An antibody approaching this site faced a mixed surface: exposed aromatic and aliphatic side chains, backbone groups available for hydrogen bonding, and charged residues around the edges. The chemical problem was to cover the nonpolar parts without stranding polar groups away from water. The target was an AlpA family transcriptional regulator from the Rhizobium/Agrobacterium group, and the binder was an antibody Fv. Every structure and binding outcome here came from prediction, and nothing was measured.

Target sequence: MIFNDPVGFYTAREVCRITTLSRRSLYRYLDKGRFPYPVEFSKRRKVWWIPDVHQWIRDQLGKPRR

Starting Fv: VH: QVQLVQSGPEVKKPGASVKVSCKASGYTLTNSVISWVRQAPGQGLEWLGWIVFDYGTTNYAQKFQGRVTMTTDTSTSTASMELRSLRSDDTAVYYCARLIVFEAETRFPEETIALDPWGQGTLVTVSS VL: DIQMTQSPVSLSASVGDRVTITCRASQSISKYLNWYQQKPGRAPKLLIYYASNLHTGGPSRFSGRGSETEFSLTISSLQPEDFATYYCQQVNSPRLTFGQGTKLEIK

Co-folded model of the target and the binder:
Amino acid sequence: MIFNDPVGFYTAREVCRITTLSRRSLYRYLDKGRFPYPVEFSKRRKVWWIPDVHQWIRDQLGKPRR
Amino acid sequence: QVQLVQSGPEVKKPGASVKVSCKASGYTLTNSVISWVRQAPGQGLEWLGWIVFDYGTTNYAQKFQGRVTMTTDTSTSTASMELRSLRSDDTAVYYCARLIVFEAETRFPEETIALDPWGQGTLVTVSS
Amino acid sequence: DIQMTQSPVSLSASVGDRVTITCRASQSISKYLNWYQQKPGRAPKLLIYYASNLHTGGPSRFSGRGSETEFSLTISSLQPEDFATYYCQQVNSPRLTFGQGTKLEIK
């Protein structure tokens, strides 16, 4: 089955939808090194390798609560 | 259904360059990522890199960095790769393949990636 | 880069045999592993994705399993048309890598 554009990557919008992070939270996590680094398609277009995002989600679900 | 059609075979001398093209039949490559993979005679598959069709963003395998250039032409829906400074061990069949996304699990909305379809391959022979 | 190592490099088996091919990753790749089948003179064809999902149109005698670093492809009852070379591929990293291949010969 084929899903999503651009194929193979998530945009910031898609990342926020899938992770339930706000855009501000996404970039805060990224600044703190707590989110996978994006690939920059251009100066204003950052995308994330799909497996990286899902691995992050699984890592959050498997973490002990603090 | 959707097919990737590659340019014809090439014979080159050492030191030359070769450019192999890949075009979608009955389909545009908009938002596609095209991967290039080669296979020397009797050998396995070797990934050369990929290019994001619309943006031209590339990721090259380290071995080919500096010798390979991948480009796209949106007006003809064509992806191309050029390999420079050819050596005899660059003799191989060169494939293009499209990145595709699959739903991986139904319980959790996870997606994964594979290469499908592949072009028919382009034989590049480098001989002195 | 993530290195993928297949075993065996080649094998011969009879029609009807159960065959298992393995693939090991140099680091954890979760289940982000694909299997491709390549018949002589043809392009590779996607067979299995996400370690265990059979691609549409693939014969049910093919199954995959594994996670993290160790994976296998099993053919439950070998058929003459299964003569081919099989490649694993990781997609955990955007720098894709393949195993070296396993050539399956039918006696």

Residues were numbered sequentially along each chain. In the starting model, heavy CDR-H2 covered target Phe9 and Phe41, CDR-H3 and light CDR-L3 surrounded target Trp49, and heavy Glu110 formed a salt bridge with target Arg58. Each round was compared with the reference, the best design so far.

In round 1, heavy L99E/light Y32W was a large predicted setback for binding. Heavy Leu99 had rested against target Trp49 and light Tyr32 against target Pro51, but the variant could not be placed reliably. A carboxylate beside the indole or a bulkier ring beside the proline could have been responsible. Neither substitution was kept.

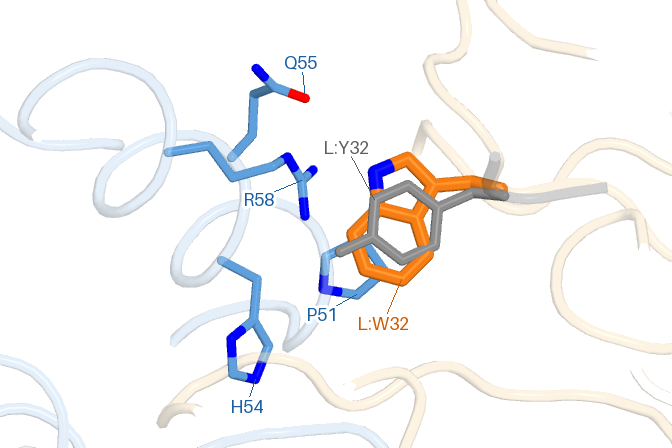
Light Y32W laid onto the reference pose near target Pro51, His54, Gln55 and Arg58, with the old side chain gray, the new one orange and target residues blue. Here and below, any dashes link polar atoms that lie close in one sampled model; only those that persist from model to model count as bonds in the text.

In the light L96F variant of round 2, predicted recognition of the target was intact. Phenylalanine met target Trp49 as leucine had, suggesting that this CDR-L3 position had room for a larger hydrophobe but gained nothing from it. Leu96 stayed.

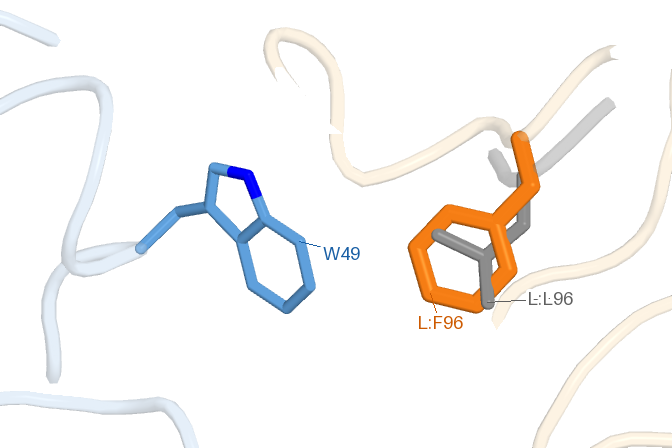
Light L96F beside target Trp49.

In round 3, light P94M appeared to boost modelled binding. Proline had contacted only target Trp49, whereas methionine also reached target Val39. Its long, flexible side chain probably covered more of this nonpolar strand surface. The variant became the reference.

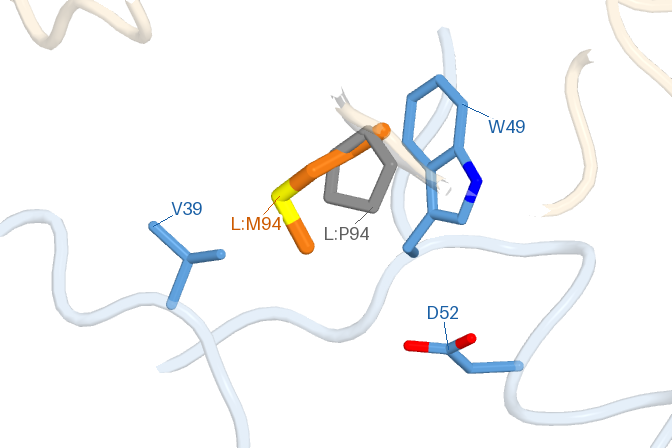
Light P94M with target Val39, Trp49 and Asp52.

Light Y50S, in round 4, was strongly unfavorable for predicted binding. Light Tyr50 in CDR-L2 had only grazed target Arg58, yet with serine no dependable binding arrangement emerged. So slight a contact did not explain the loss, although the ring may have supported neighboring loops. Tyrosine was retained.

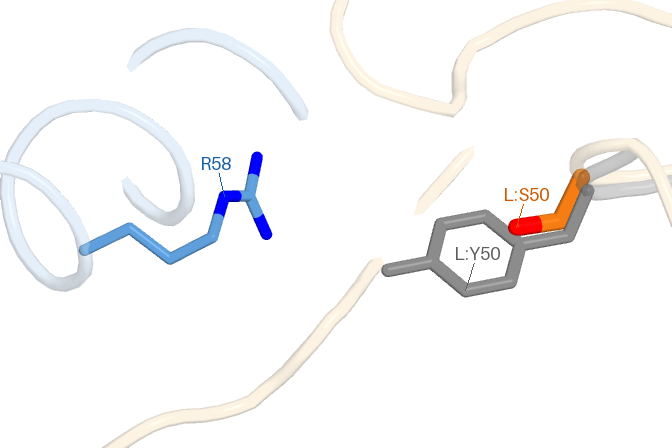
Light Y50S laid onto the reference pose near target Arg58.

Introduced in round 5, heavy N31T/V101Q was a predicted improvement. Heavy Thr31 kept the asparagine's contact with target Asp5 and its backbone hydrogen bond to target Val7, and added target Asn4. Heavy Val101 had lain against target Val7 and Ile50; glutamine stayed against Ile50 and hydrogen-bonded to the backbone of target Gly8. Heavy Glu111 lost its bond to target Tyr10. A closer fit to the target's N-terminal loop plausibly outweighed that loss, but neither substitution could be credited alone. Both entered the reference.

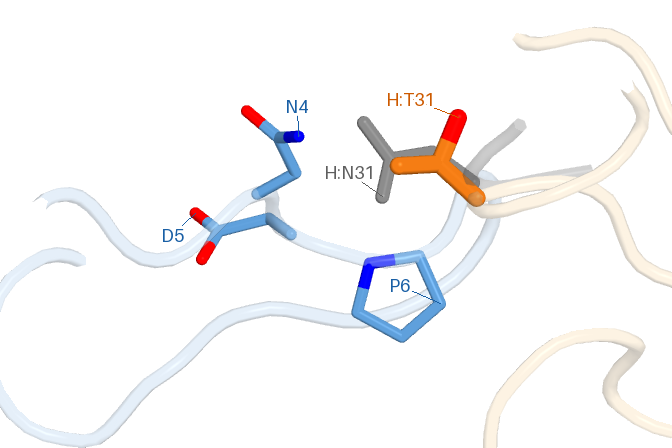
Heavy N31T with target Asn4, Asp5 and Pro6.

With heavy I100T in round 6, computed recognition was essentially unchanged. Both side chains merely brushed target Val7, which probably explained why added polarity mattered little. New contacts from heavy Val33 to target Phe9 and heavy Ile113 to target Ile50 brought no evident benefit, and the reference stood.

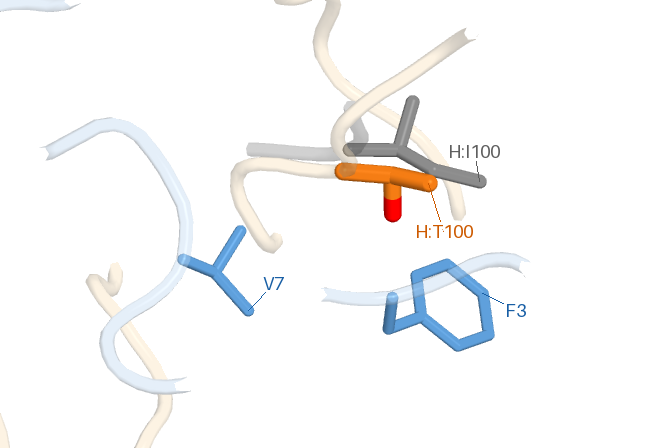
Heavy I100T near target Phe3 and Val7.

Round 7's heavy Y55I/P109Q appeared to compromise predicted binding. Heavy Tyr55 had lain against target Phe41 and Arg45 and hydrogen-bonded to the arginine; isoleucine kept only Phe41. At heavy position 109, glutamine exchanged a backbone hydrogen bond to target His54 for a bond to target Arg17. Losing the tyrosine's combination of ring and hydroxyl was a plausible cost, though the altered CDR-H3 could also have contributed. The pair was discarded.

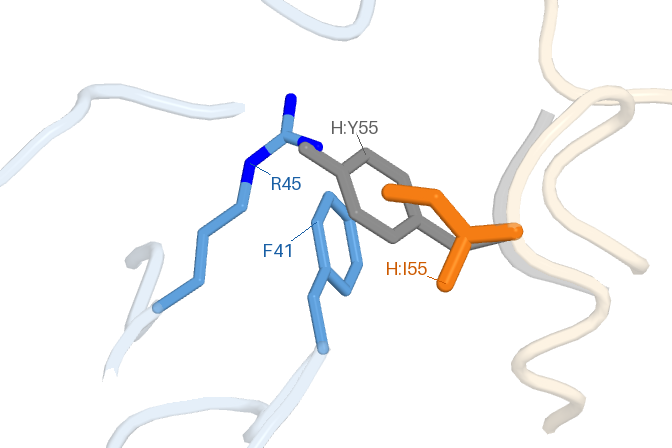
Heavy Y55I with target Phe41 and Arg45.

Light N92Y, in round 8, was highly unfavorable for modelled binding. The backbone hydrogen bond to target Trp49 survived, and tyrosine added a contact with target Gln55, so the contacts did not account for the result. The bulky ring may have strained the fit of CDR-L3. Asn92 stayed.

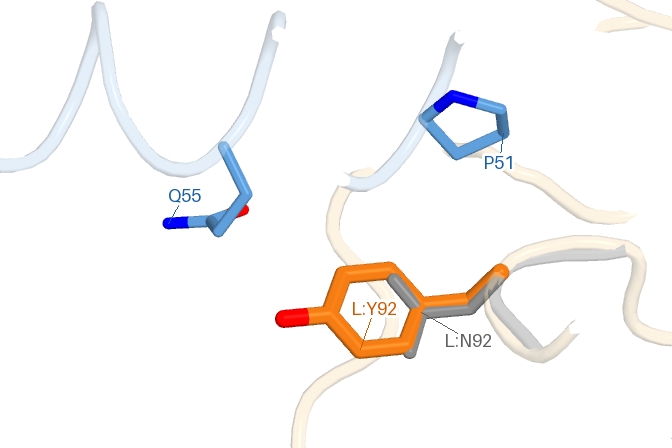
Light N92Y with target Pro51 and Gln55.

Introduced in round 9, heavy I100V was predicted to be a neutral change. Valine skimmed target Val7 as isoleucine and threonine had. This position seemed indifferent among these β-branched residues, and the reference kept isoleucine.

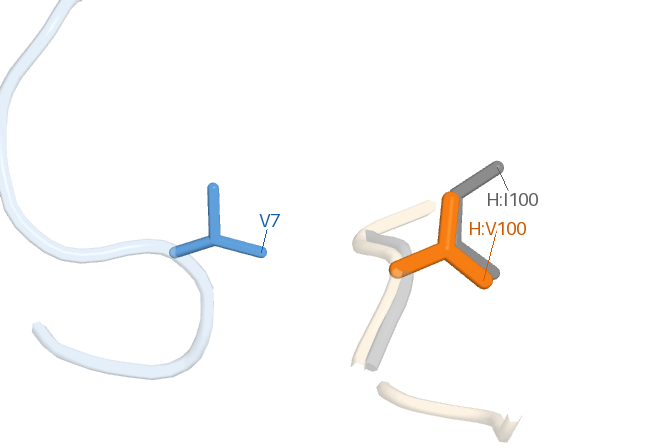
Heavy I100V near target Val7.

In the heavy L99I/light M94P variant of round 10, predicted recognition was much poorer. Heavy Ile99 still met target Trp49, as did light Pro94, but the reach to target Val39 was gone. Heavy Thr31 also lost target Asp5 and heavy Ile113 lost target Gly8 and Pro51, while heavy Val33 gained target Phe9. Undoing round 3 probably explained part of the decline, and the branched isoleucine may have shifted CDR-H3. Neither substitution was kept.

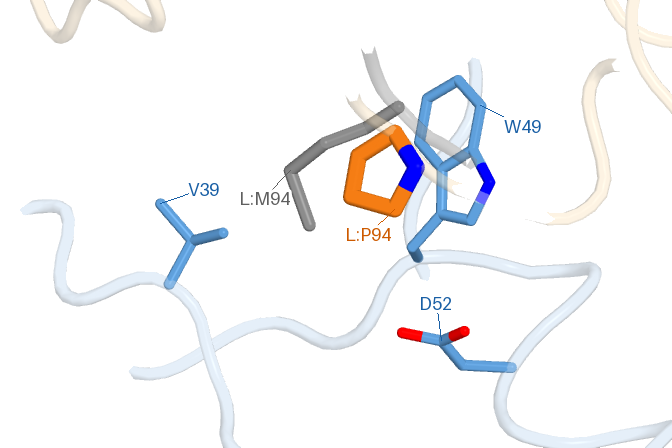
Light M94P with target Val39, Trp49 and Asp52.

In round 11, heavy T31L appeared neutral for computed binding. Leucine traded target Asn4 for Pro6 while keeping the contact with target Asp5 and the backbone bond to target Val7. Because that bond needed no particular side chain, some tolerance here was understandable. Thr31 remained.

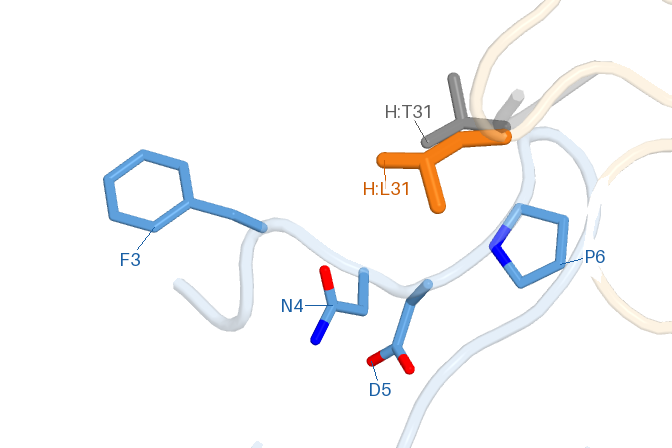
Heavy T31L with target Phe3, Asn4, Asp5 and Pro6.

Light S30F/V91E, in round 12, was very unfavorable for predicted binding. Light Ser30 had hydrogen-bonded to target Arg58, and the backbone of light Val91 to target Trp49; the variant had no trustworthy placement. Phenylalanine lacked the serine's hydroxyl, and glutamate put a charge near a nonpolar patch, so either might have hurt. Both were dropped.

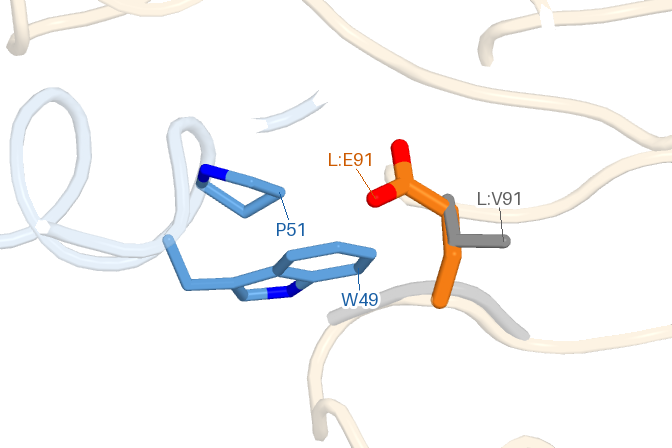
Light V91E laid onto the reference pose near target Trp49 and Pro51.

Introduced in round 13, heavy L99P/light Y32Q was a major predicted setback. Heavy Pro99 gave up target Trp49 and only grazed target Val7, while light Gln32 still contacted target Pro51. The heavy loops also rearranged their contacts: Thr31, Tyr55 and Thr57 stopped resting against target Asp5, Arg45 and Phe41, respectively, and new contacts formed with target Pro6, Glu40 and Ser42. Proline may have distorted the base of CDR-H3, though the loss of the light-chain ring was not tested separately. The reference stood.

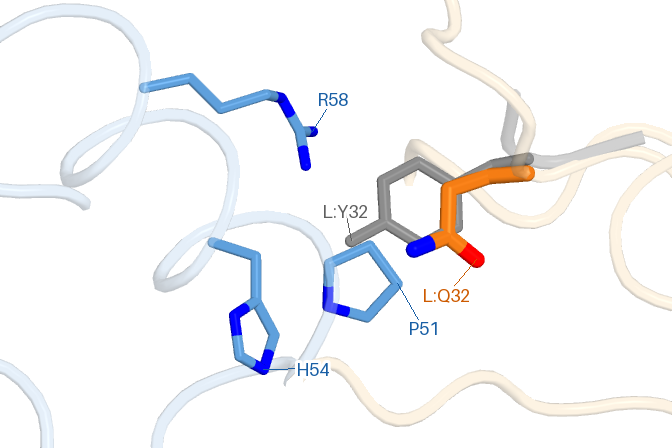
Light Y32Q with target Pro51, His54 and Arg58.

In the heavy E111P variant of round 14, predicted recognition was better. Glutamate, without its bond to target Tyr10 since round 5, had simply lain against target Ile50. Proline covered both Ile50 and target His54, probably suiting this helical face better than a charge did and perhaps stiffening the loop. Heavy Gln101 lost its contact with target Ile50 and light Ser30 its bond to target Arg58, yet the variant became the reference.

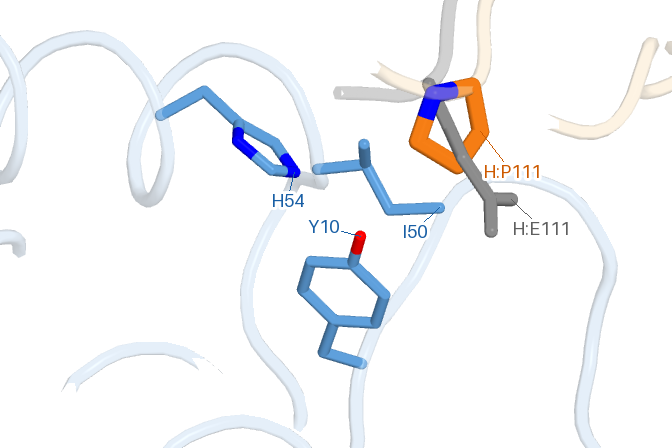
Heavy E111P with target Tyr10, Ile50 and His54.

In round 15, heavy V33D appeared to compromise modelled binding severely. Valine in CDR-H1 had lightly touched target Val7 and Phe9. Aspartate pressed against Val7 and hydrogen-bonded to its backbone, and light Met94 gained target Phe9. The new contacts probably could not repay the cost of stripping water from a carboxylate in nonpolar surroundings. Valine was retained.

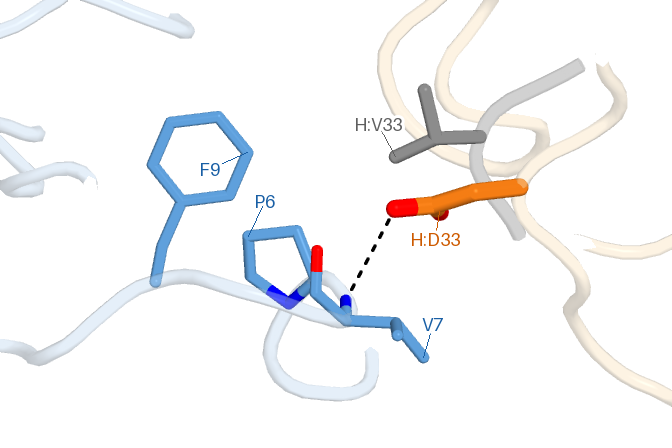
Heavy V33D with target Pro6, Val7 and Phe9.

Light Y32N/L96V, in round 16, was strongly unfavorable for predicted binding. Light Asn32 still touched target Pro51, but light Val96 no longer held a stable contact with target Trp49. Since both leucine and phenylalanine had reached that indole, valine was probably too short, although removing the tyrosine ring could also have mattered. Neither was kept.

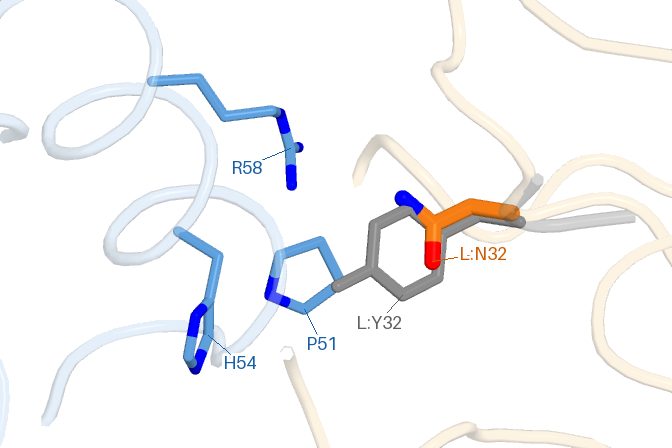
Light Y32N with target Pro51, His54 and Arg58.

Introduced in round 17, heavy T57G/Q101Y was a large predicted setback. Heavy Gly57 retained only a faint contact with target Phe41, which threonine had covered. Heavy Tyr101 stayed against target Val7 but lost the glutamine's hydrogen bond to the target Gly8 backbone. Heavy Tyr55 gained target Pro6, but either loss might have outweighed this, and the pair was discarded.

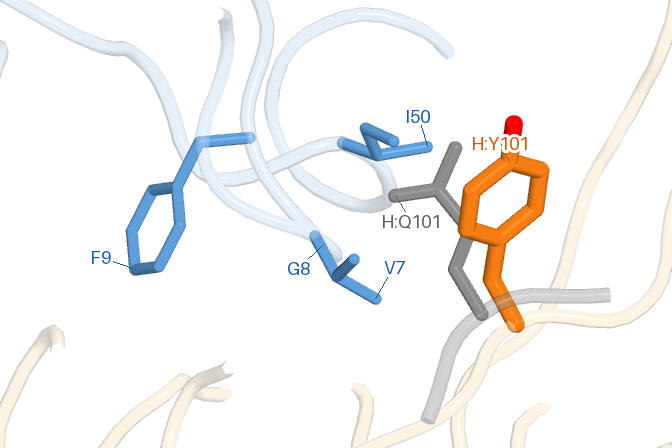
Heavy Q101Y with target Val7, Gly8, Phe9 and Ile50.

The best design overall was the round 14 reference, carrying heavy N31T/V101Q/E111P and light P94M. It was predicted to bind far better than the starting Fv, with a confidently modelled interface.

Final Fv: VH: QVQLVQSGPEVKKPGASVKVSCKASGYTLTTSVISWVRQAPGQGLEWLGWIVFDYGTTNYAQKFQGRVTMTTDTSTSTASMELRSLRSDDTAVYYCARLIQFEAETRFPEPTIALDPWGQGTLVTVSS VL: DIQMTQSPVSLSASVGDRVTITCRASQSISKYLNWYQQKPGRAPKLLIYYASNLHTGGPSRFSGRGSETEFSLTISSLQPEDFATYYCQQVNSMRLTFGQGTKLEIK

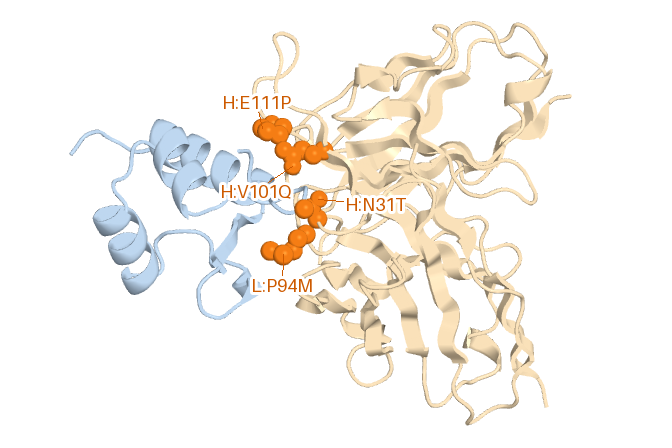
The final complex, with the target pale blue, the binder pale orange and the side chains that differ from the start as orange spheres.

Taken together, the predictions favored a nonpolar enclosure around target Trp49: heavy Leu99 and Ile113, leucine or phenylalanine at light 96, and a methionine at light 94 long enough to reach target Val39. Backbone hydrogen bonds from light Val91 and Asn92 completed it. The target's helix was best met by heavy Pro111 on Ile50 and His54, with light Tyr32 on Pro51 and heavy Glu110 paired with Arg58. Heavy Trp50 covered target Phe9, heavy Val52, Tyr55 and Thr57 covered target Phe41, and Tyr55 also bonded to target Arg45. Along the target's N-terminal loop, the favored pairing was threonine or leucine at heavy 31 with glutamine at heavy 101, while heavy 100 tolerated modest changes.

The predictions argued most directly against aspartate at heavy 33, tyrosine at light 92 and shrinking light Tyr50 to serine. Every replacement of heavy Leu99 or light Tyr32 also fared badly, though always alongside another substitution. In general, the models favored extending nonpolar coverage while preserving backbone hydrogen bonds, and keeping new charges away from the hydrophobic center of the site.